User: The target is an OmpA-like domain-containing protein from unclassified Elusimicrobiota.

Target sequence: MQKLIVLDDTHFEFDSATLTKEGAKIVIQNIQIPRETPEAKIRIAGYASASGTEEYNQKLSERRAKSVKEILIAGNIAPERLTTIGYGETRPVLFEPMPKHIDSKEARANMRVLFEIIVK

Starting binder: MTPRQRRLVARSEGYYAAMSRAVGEIVHTQEVLGDSRRGRARVARLRRLLMNLHRETNVTRAAYQ

Co-folded model of the target and the binder:
């Protein structure tokens, strides 16, 4: 399984699943990845920082993944190839020693969306 | 960058912004209306708008060349 980071926190509006225009542009620029692997299924995985409740972070991460999925569908990626999953705060890449610091370097690194490419 | 190139970049940035808004409305509609007939109809309209915006960004990118 290949994992490719597509978006980070700067590609979303603050504390939101709303993409910035830069975020939308990045998803479109990366649309060749699912296009060049037509037999593959793509899982769009959202992640959050440790700030906020687990329930809130779960919902935020799911919404962010769904936002990316919708741009791919509009770019003619077959919906049956696409799944979304939100991991909330459960899969950090950096430990957050001060979880209430939502704009820390660690928190921002953890808030990401990636493609998980599943080839059979 | 030429004046034509600046106009094309500005146009594509407008398309990206509109896409971002439409995506937000799709996700919100799915949360509020779920799999209802009204929700499916609104999502379908918004997805058609997104497809048109995506096509316009492709046309704008091709013209940039």
């Amino acid at each position: 399984m290949q994992k490719l980071i597509v978006l980070d926190d700067t590609h979303f509006e603050f504390d939101s699943a709303t993409l910035t225009k830069e975020g939308a542009k990045i998803v479109i620029q990366n649309i060749q990845i699912p296009r060049e692997t037509p037999e593959a299924k793509i899982r769009i995985a959202g992640y959050a920082s440790a700030s906020g409740t687990e329930e809130y972070n779960q919902k935020l991460s799911e919404r962010r993944a769904k936002s990316v999925k919708e741009i791919l569908i509009a770019g003619n990626i077959a919906p049956e190839r696409l799944t979304t999953i939100g991991y909330g705060e459960t899969r950090p890449v950096l430990f957050e020693p001060m979880p209430k610091h939502i704009d820390s370097k660690e928190a921002r690194a953890n808030m990401r969306v990636l493609f998980e490419i599943i080839v059979k | 960058m030429t004046p034509r190139q600046r106009r094309l970049v500005a146009r594509s940035e407008g398309y990206y912004a509109a896409m971002s808004r439409a995506v937000g409305e799709i996700v919100h509609t799915q949360e509020v209306l779920g799999d209802s007939r009204r929700g499916r109809a609104r999502v379908a309209r918004l997805r058609r708008l997104l497809m048109n915006l995506h096509r316009e960004t492709n046309v704008t990118r091709a013209a940039y060349q």

All structures and binding outcomes here are predicted, not measured.

With the starting binder as the template, would the E13K mutant be expected to bind better or worse?

Model: Worse, by prediction. E13, on the binder's first helix, lies against target K21 and forms a salt bridge with it. The mutant has no reliable placement, but lysine probably turns that attraction into repulsion.

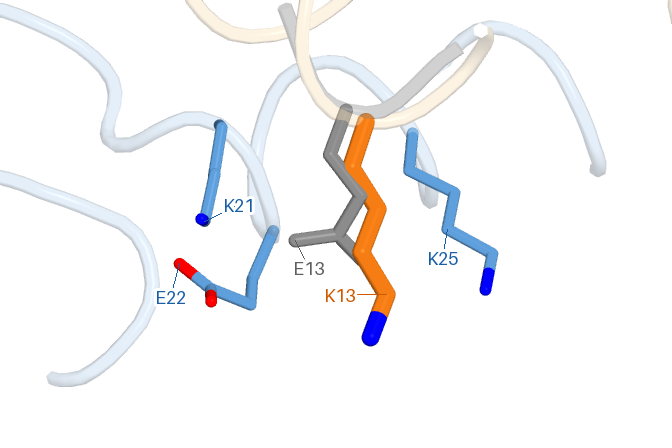
E13K beside target K21, E22 and K25, with the old side chain gray, the new one orange and target residues blue. Dashes in these pictures mark polar contacts in a single prediction; the text goes by what most predictions agree on, which may be fewer bonds.

User: Is predicted binding worse or better with I26N+M51Y?

Model: Far worse. Binder I26 rests against target E70, and M51, on the binder's second helix, against target A74. No dependable complex emerges for the mutant. Asparagine may give up nonpolar contact and tyrosine may crowd the surface, but their effects cannot be separated.

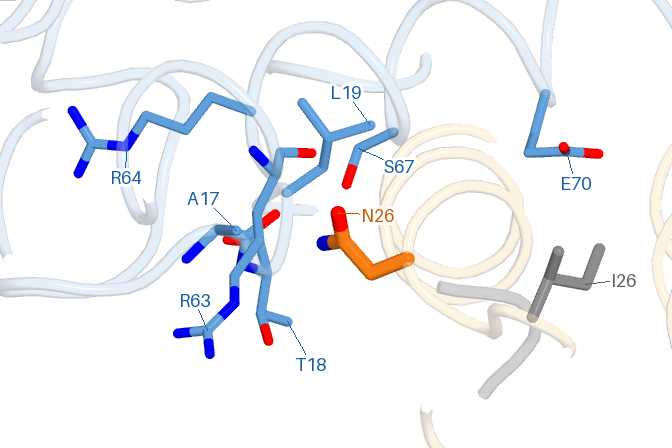
I26N laid onto the template's pose, near target L19, S67 and E70.

User: With A17K+S20N, would the modelled binder hold the target more firmly?

Model: No, it is predicted to hold far less firmly. Binder A17 only grazes target K21, while binder S20 tucks against target L19 and hydrogen-bonds to the backbone of L19 and T20. The mutant's position is uncertain. Asparagine may be too large so near the backbone, or the new lysine may repel K21.

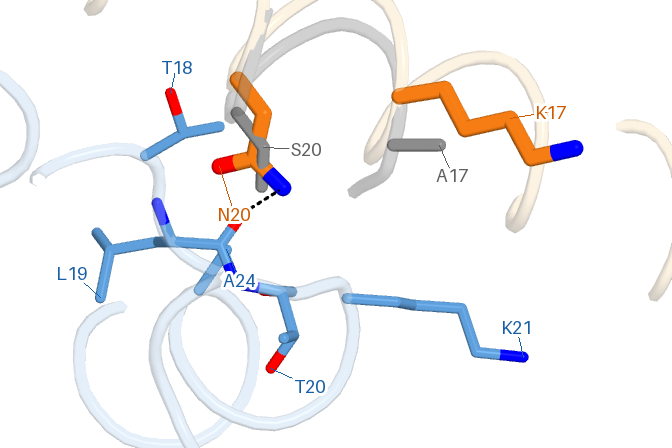
A17K+S20N beside target L19, T20 and K21.

User: Can you tell me whether predicted binding gets worse or better with E13Y+Q30H?

Model: Worse, most likely. Tyrosine cannot keep binder E13's salt bridge to target K21, whereas binder Q30 only brushes target E70. The missing charge is a plausible cause, though paired edits and an unresolved pose leave that open.

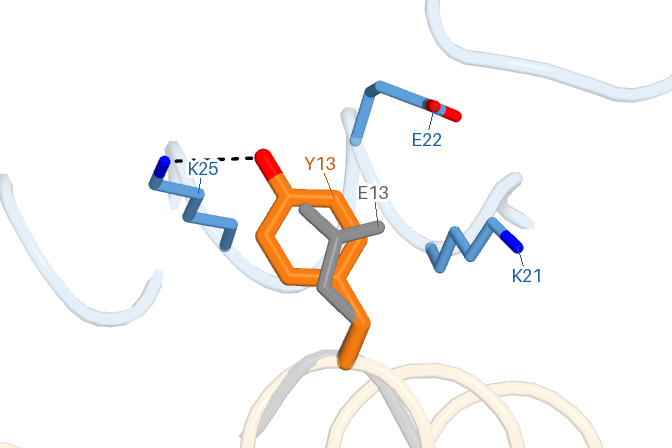
E13Y beside target K21, E22 and K25.

User: Is the H54V mutant predicted to be a better binder than the template?

Model: Yes, a far better one in the predictions, and it becomes the template. H54, on the binder's second helix, touches target A74 and G75 and hydrogen-bonds to the G75 backbone. Valine gives up that bond and nestles against target I28 and A74, while binder M19 gains contact with target A24. A compact hydrophobic side chain seems to suit this nonpolar patch better than a polar ring.

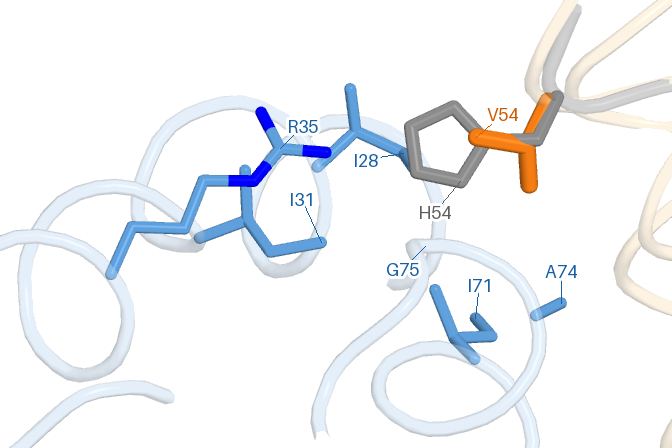
H54V near target I28, A74 and G75.

User: Can I order S20D without expecting to lose binding?

Model: No, predicted binding drops sharply. Binder S20's hydroxyl bonds to the backbone of target L19 and T20, and the mutant finds no convincing pose. Aspartate is larger and charged, probably a costly fit in such close quarters.

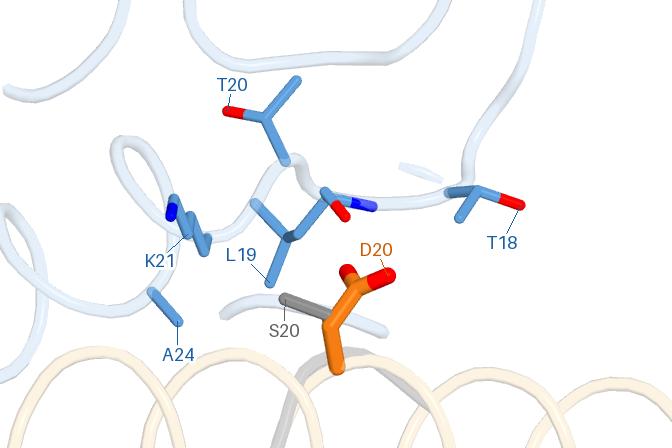
S20D laid onto the template's pose, near target L19 and T20.

User: Would E31R be expected to bind better or worse than the template?

Model: Far worse, as computed. Binder E31 leans on target R63 and forms a salt bridge with it. The mutant's contacts are unknown, but arginine would replace R63's acidic partner with a like charge.

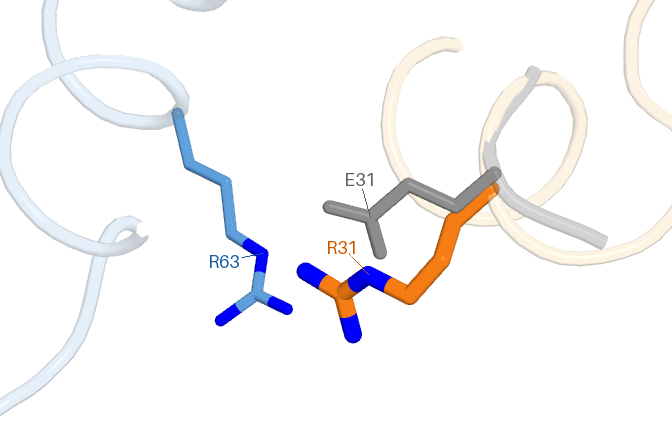
E31R laid onto the template's pose, beside target R63.

User: Is modelled binding worse or better with I26R?

Model: Far worse. Arginine keeps binder I26's contact with target E70 and adds a salt bridge, and binder E13 and A17 gain contact with target K21. However, binder M19 loses target A24, binder L50 loses E70, and binder S20 loses its bond to target T20. The long side chain may shift the interface at a cost that the new bridge cannot repay.

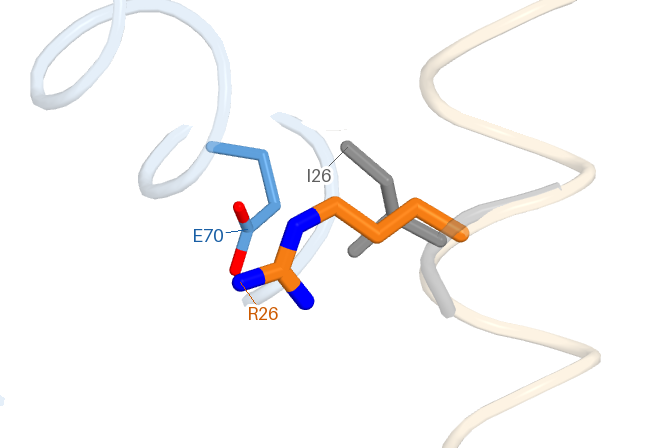
I26R beside target E70.

User: With S20D+V54S, would the modelled binder hold on more firmly?

Model: No, its predicted hold is much weaker. The edits replace binder S20, which bonds to the target backbone, and put a polar serine where binder V54 meets target I28 and A74. The mutant cannot be placed reliably. S20D alone already fares very badly, so the cost of V54S is unknown.

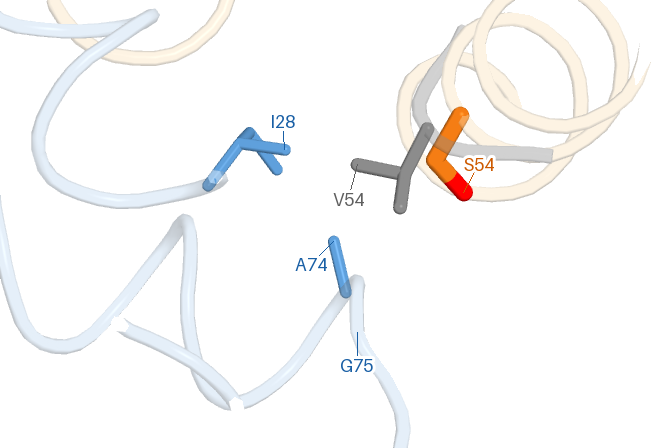
V54S laid onto the template's pose, near target I28, A74 and G75.

User: Does predicted binding get worse or better with R47H?

Model: Much worse, most likely. R47, on the binder's second helix, forms a salt bridge with target E70. Histidine touches target I73 instead, and binder M19 loses target A24. Shorter and mostly uncharged, histidine apparently cannot stand in for arginine here.

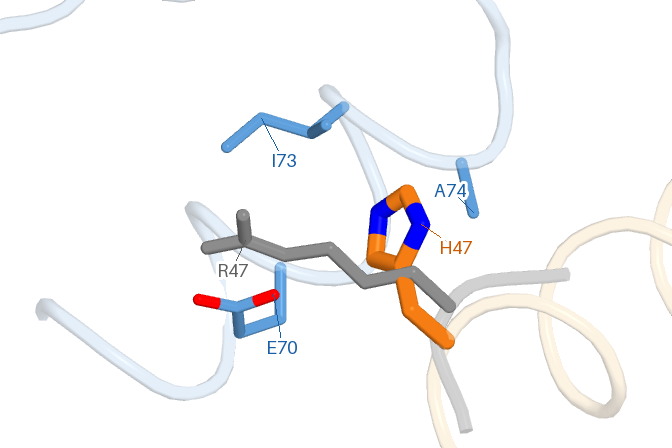
R47H near target E70, I73 and A74.

User: Is the S20Y mutant expected to be a better binder than the template?

Model: No, it is predicted to be a far poorer one. Binder S20 sits close against target L19 and T20, and with tyrosine no trustworthy arrangement appears. The ring probably needs more room than this site offers.

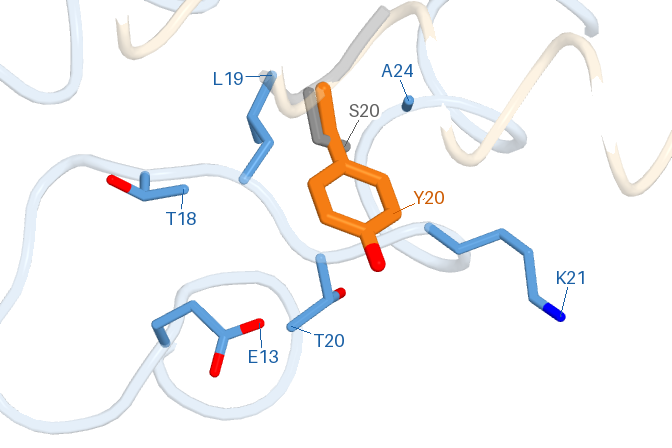
S20Y near target T18, L19 and T20.

User: Can I order V27D+M51K without expecting to lose binding?

Model: Yes, predicted binding improves, and both edits join the template. Binder V27 touches target R63 and K66, whereas aspartate forms a salt bridge with R63. At binder position 51, methionine's contact with target A74 gives way to a hydrogen bond from lysine to target N76. Binder A17 also gains target K21, while binder S20 loses its bond to target T20 and binder V23 loses target E70. Both new side chains find polar partners, which may explain the gain, but neither can be credited alone.

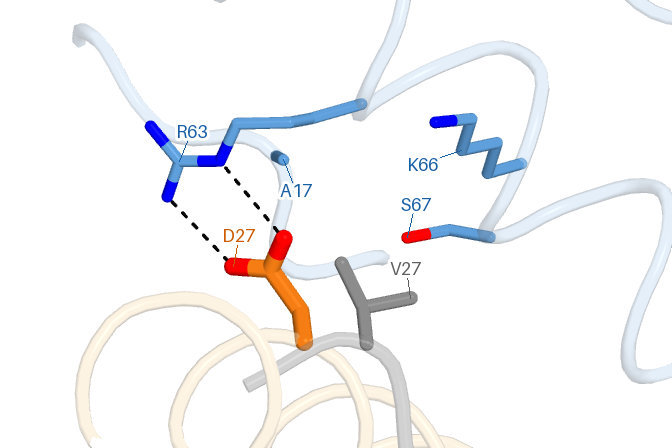
V27D near target R63, K66 and S67.

User: Would S20F be expected to bind better or worse than this template?

Model: Far worse, by prediction. Phenylalanine trades serine's hydrogen bond to the target L19 backbone for contact with the target's E13, T18, L19 and T20, and binder A17 loses target K21. The ring touches more of the target, yet its bulk may keep the helix from seating properly.

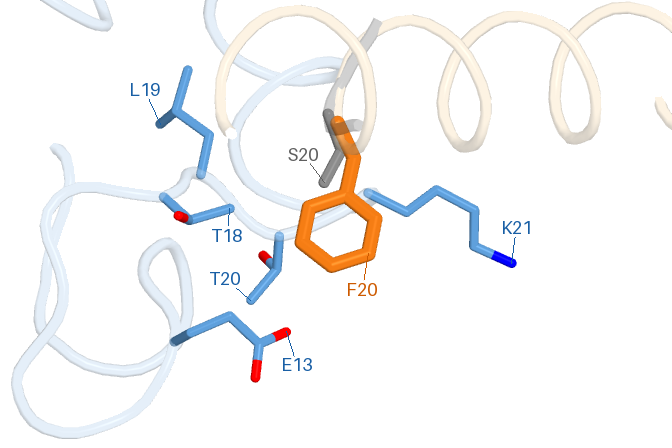
S20F among target E13, T18, L19 and T20.

User: Is computed binding worse or better with M19W?

Model: Far worse. Binder M19 reaches both A24 and I28 on the target, while tryptophan keeps only I28. Flexible methionine probably follows this surface in a way that a broad, rigid ring cannot.

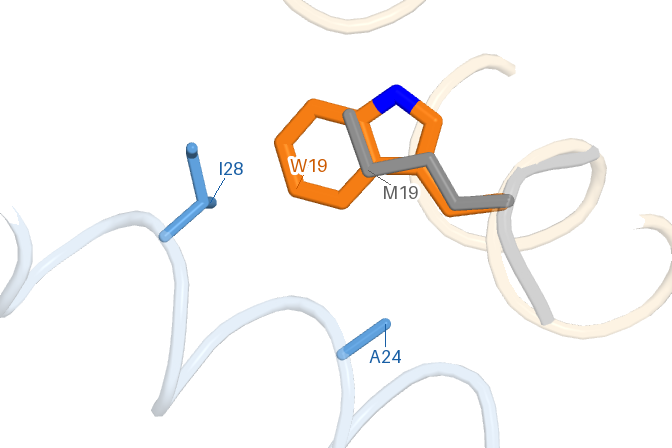
M19W beside target A24 and I28.

User: With D27E, would the modelled binder hold the target more firmly?

Model: No, about as firmly in the predictions, so the template keeps D27. Glutamate retains the salt bridge with target R63 and also lies against it. Binder V23 regains target E70, but binder E31 loses its contact and bridge with R63. The gains and losses seem to cancel.

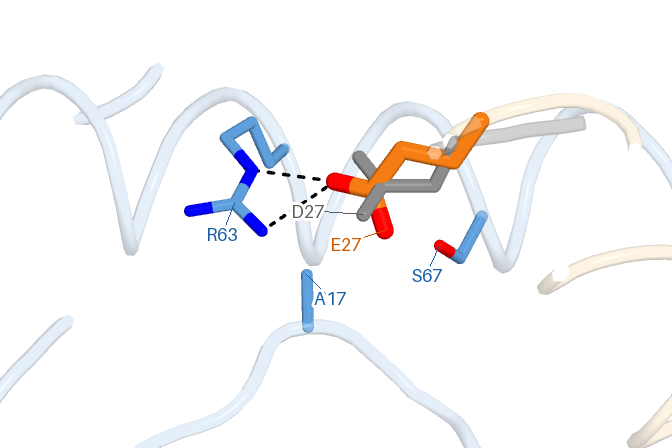
D27E near target A17, R63 and S67.

User: Can you tell me whether predicted binding gets worse or better with E13Q+I26Y?

Model: Much worse, most likely. In this template, binder E13 forms salt bridges with target K21 and K25, and binder I26 rests on target E70. The mutant's pose is unresolved. Glutamine removes the charge and tyrosine adds bulk, and either or both could be responsible.

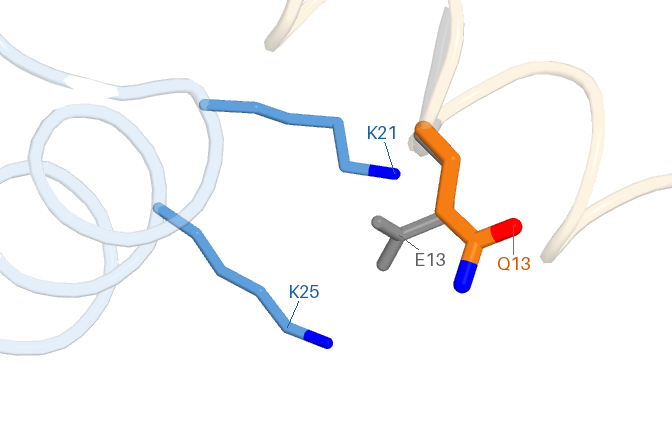
E13Q laid onto the template's pose, near target K21 and K25.

User: Is the S20A mutant predicted to be a better binder than the template?

Model: No, they are predicted to be on par, and the template keeps S20. Alanine loses the hydrogen bond to the target L19 backbone but sits snugly against that residue. Since aspartate, tyrosine and phenylalanine each fare badly here, small size appears to matter more than the hydroxyl.

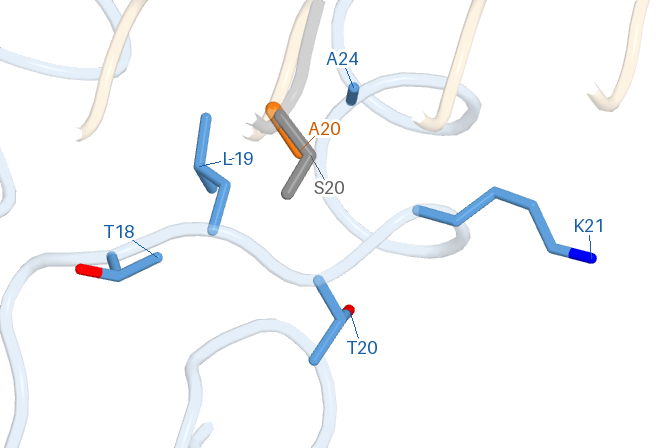
S20A near target L19, T20 and A24.

User: Which design ranks best overall?

Model: The one carrying V27D+M51K+H54V, which is predicted to bind far better than the start and has a confidently modelled interface.

Its sequence: MTPRQRRLVARSEGYYAAMSRAVGEIDHTQEVLGDSRRGRARVARLRRLLKNLVRETNVTRAAYQ

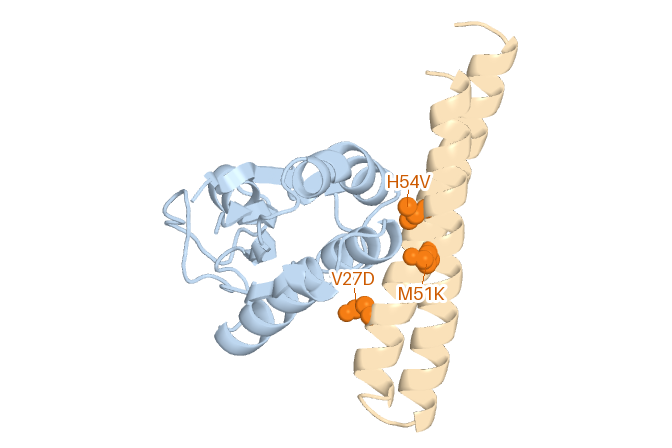
The whole final complex, with the target pale blue, the binder pale orange and the side chains that differ from the start as orange spheres.

User: What does this target want from a binder?

Model: The predictions favor a closely fitted nonpolar center with complementary charges around it. Target A24, I28 and A74 suit a compact hydrophobic residue at binder position 54 and flexible methionine at 19. Binder Y16, V23, L50 and R61 add further packing, though no edit tests them. Binder position 20 favors a small side chain, serine or alanine, and 26 does best with isoleucine among the mutants compared.

Around that center, the predictions favor an acid at binder position 13 facing target K21 and K25, acids at 27 and 31 near target R63, and arginine at 47 facing target E70. Either aspartate or glutamate serves at 27. Binder K51 reaches target N76, but its support comes only in combination with V27D.

They argue against positive charge at binder positions 13 and 31, bulk or negative charge at 20, tryptophan at 19, histidine at 47 or 54, and arginine at 26, where an added salt bridge comes with lost contacts nearby.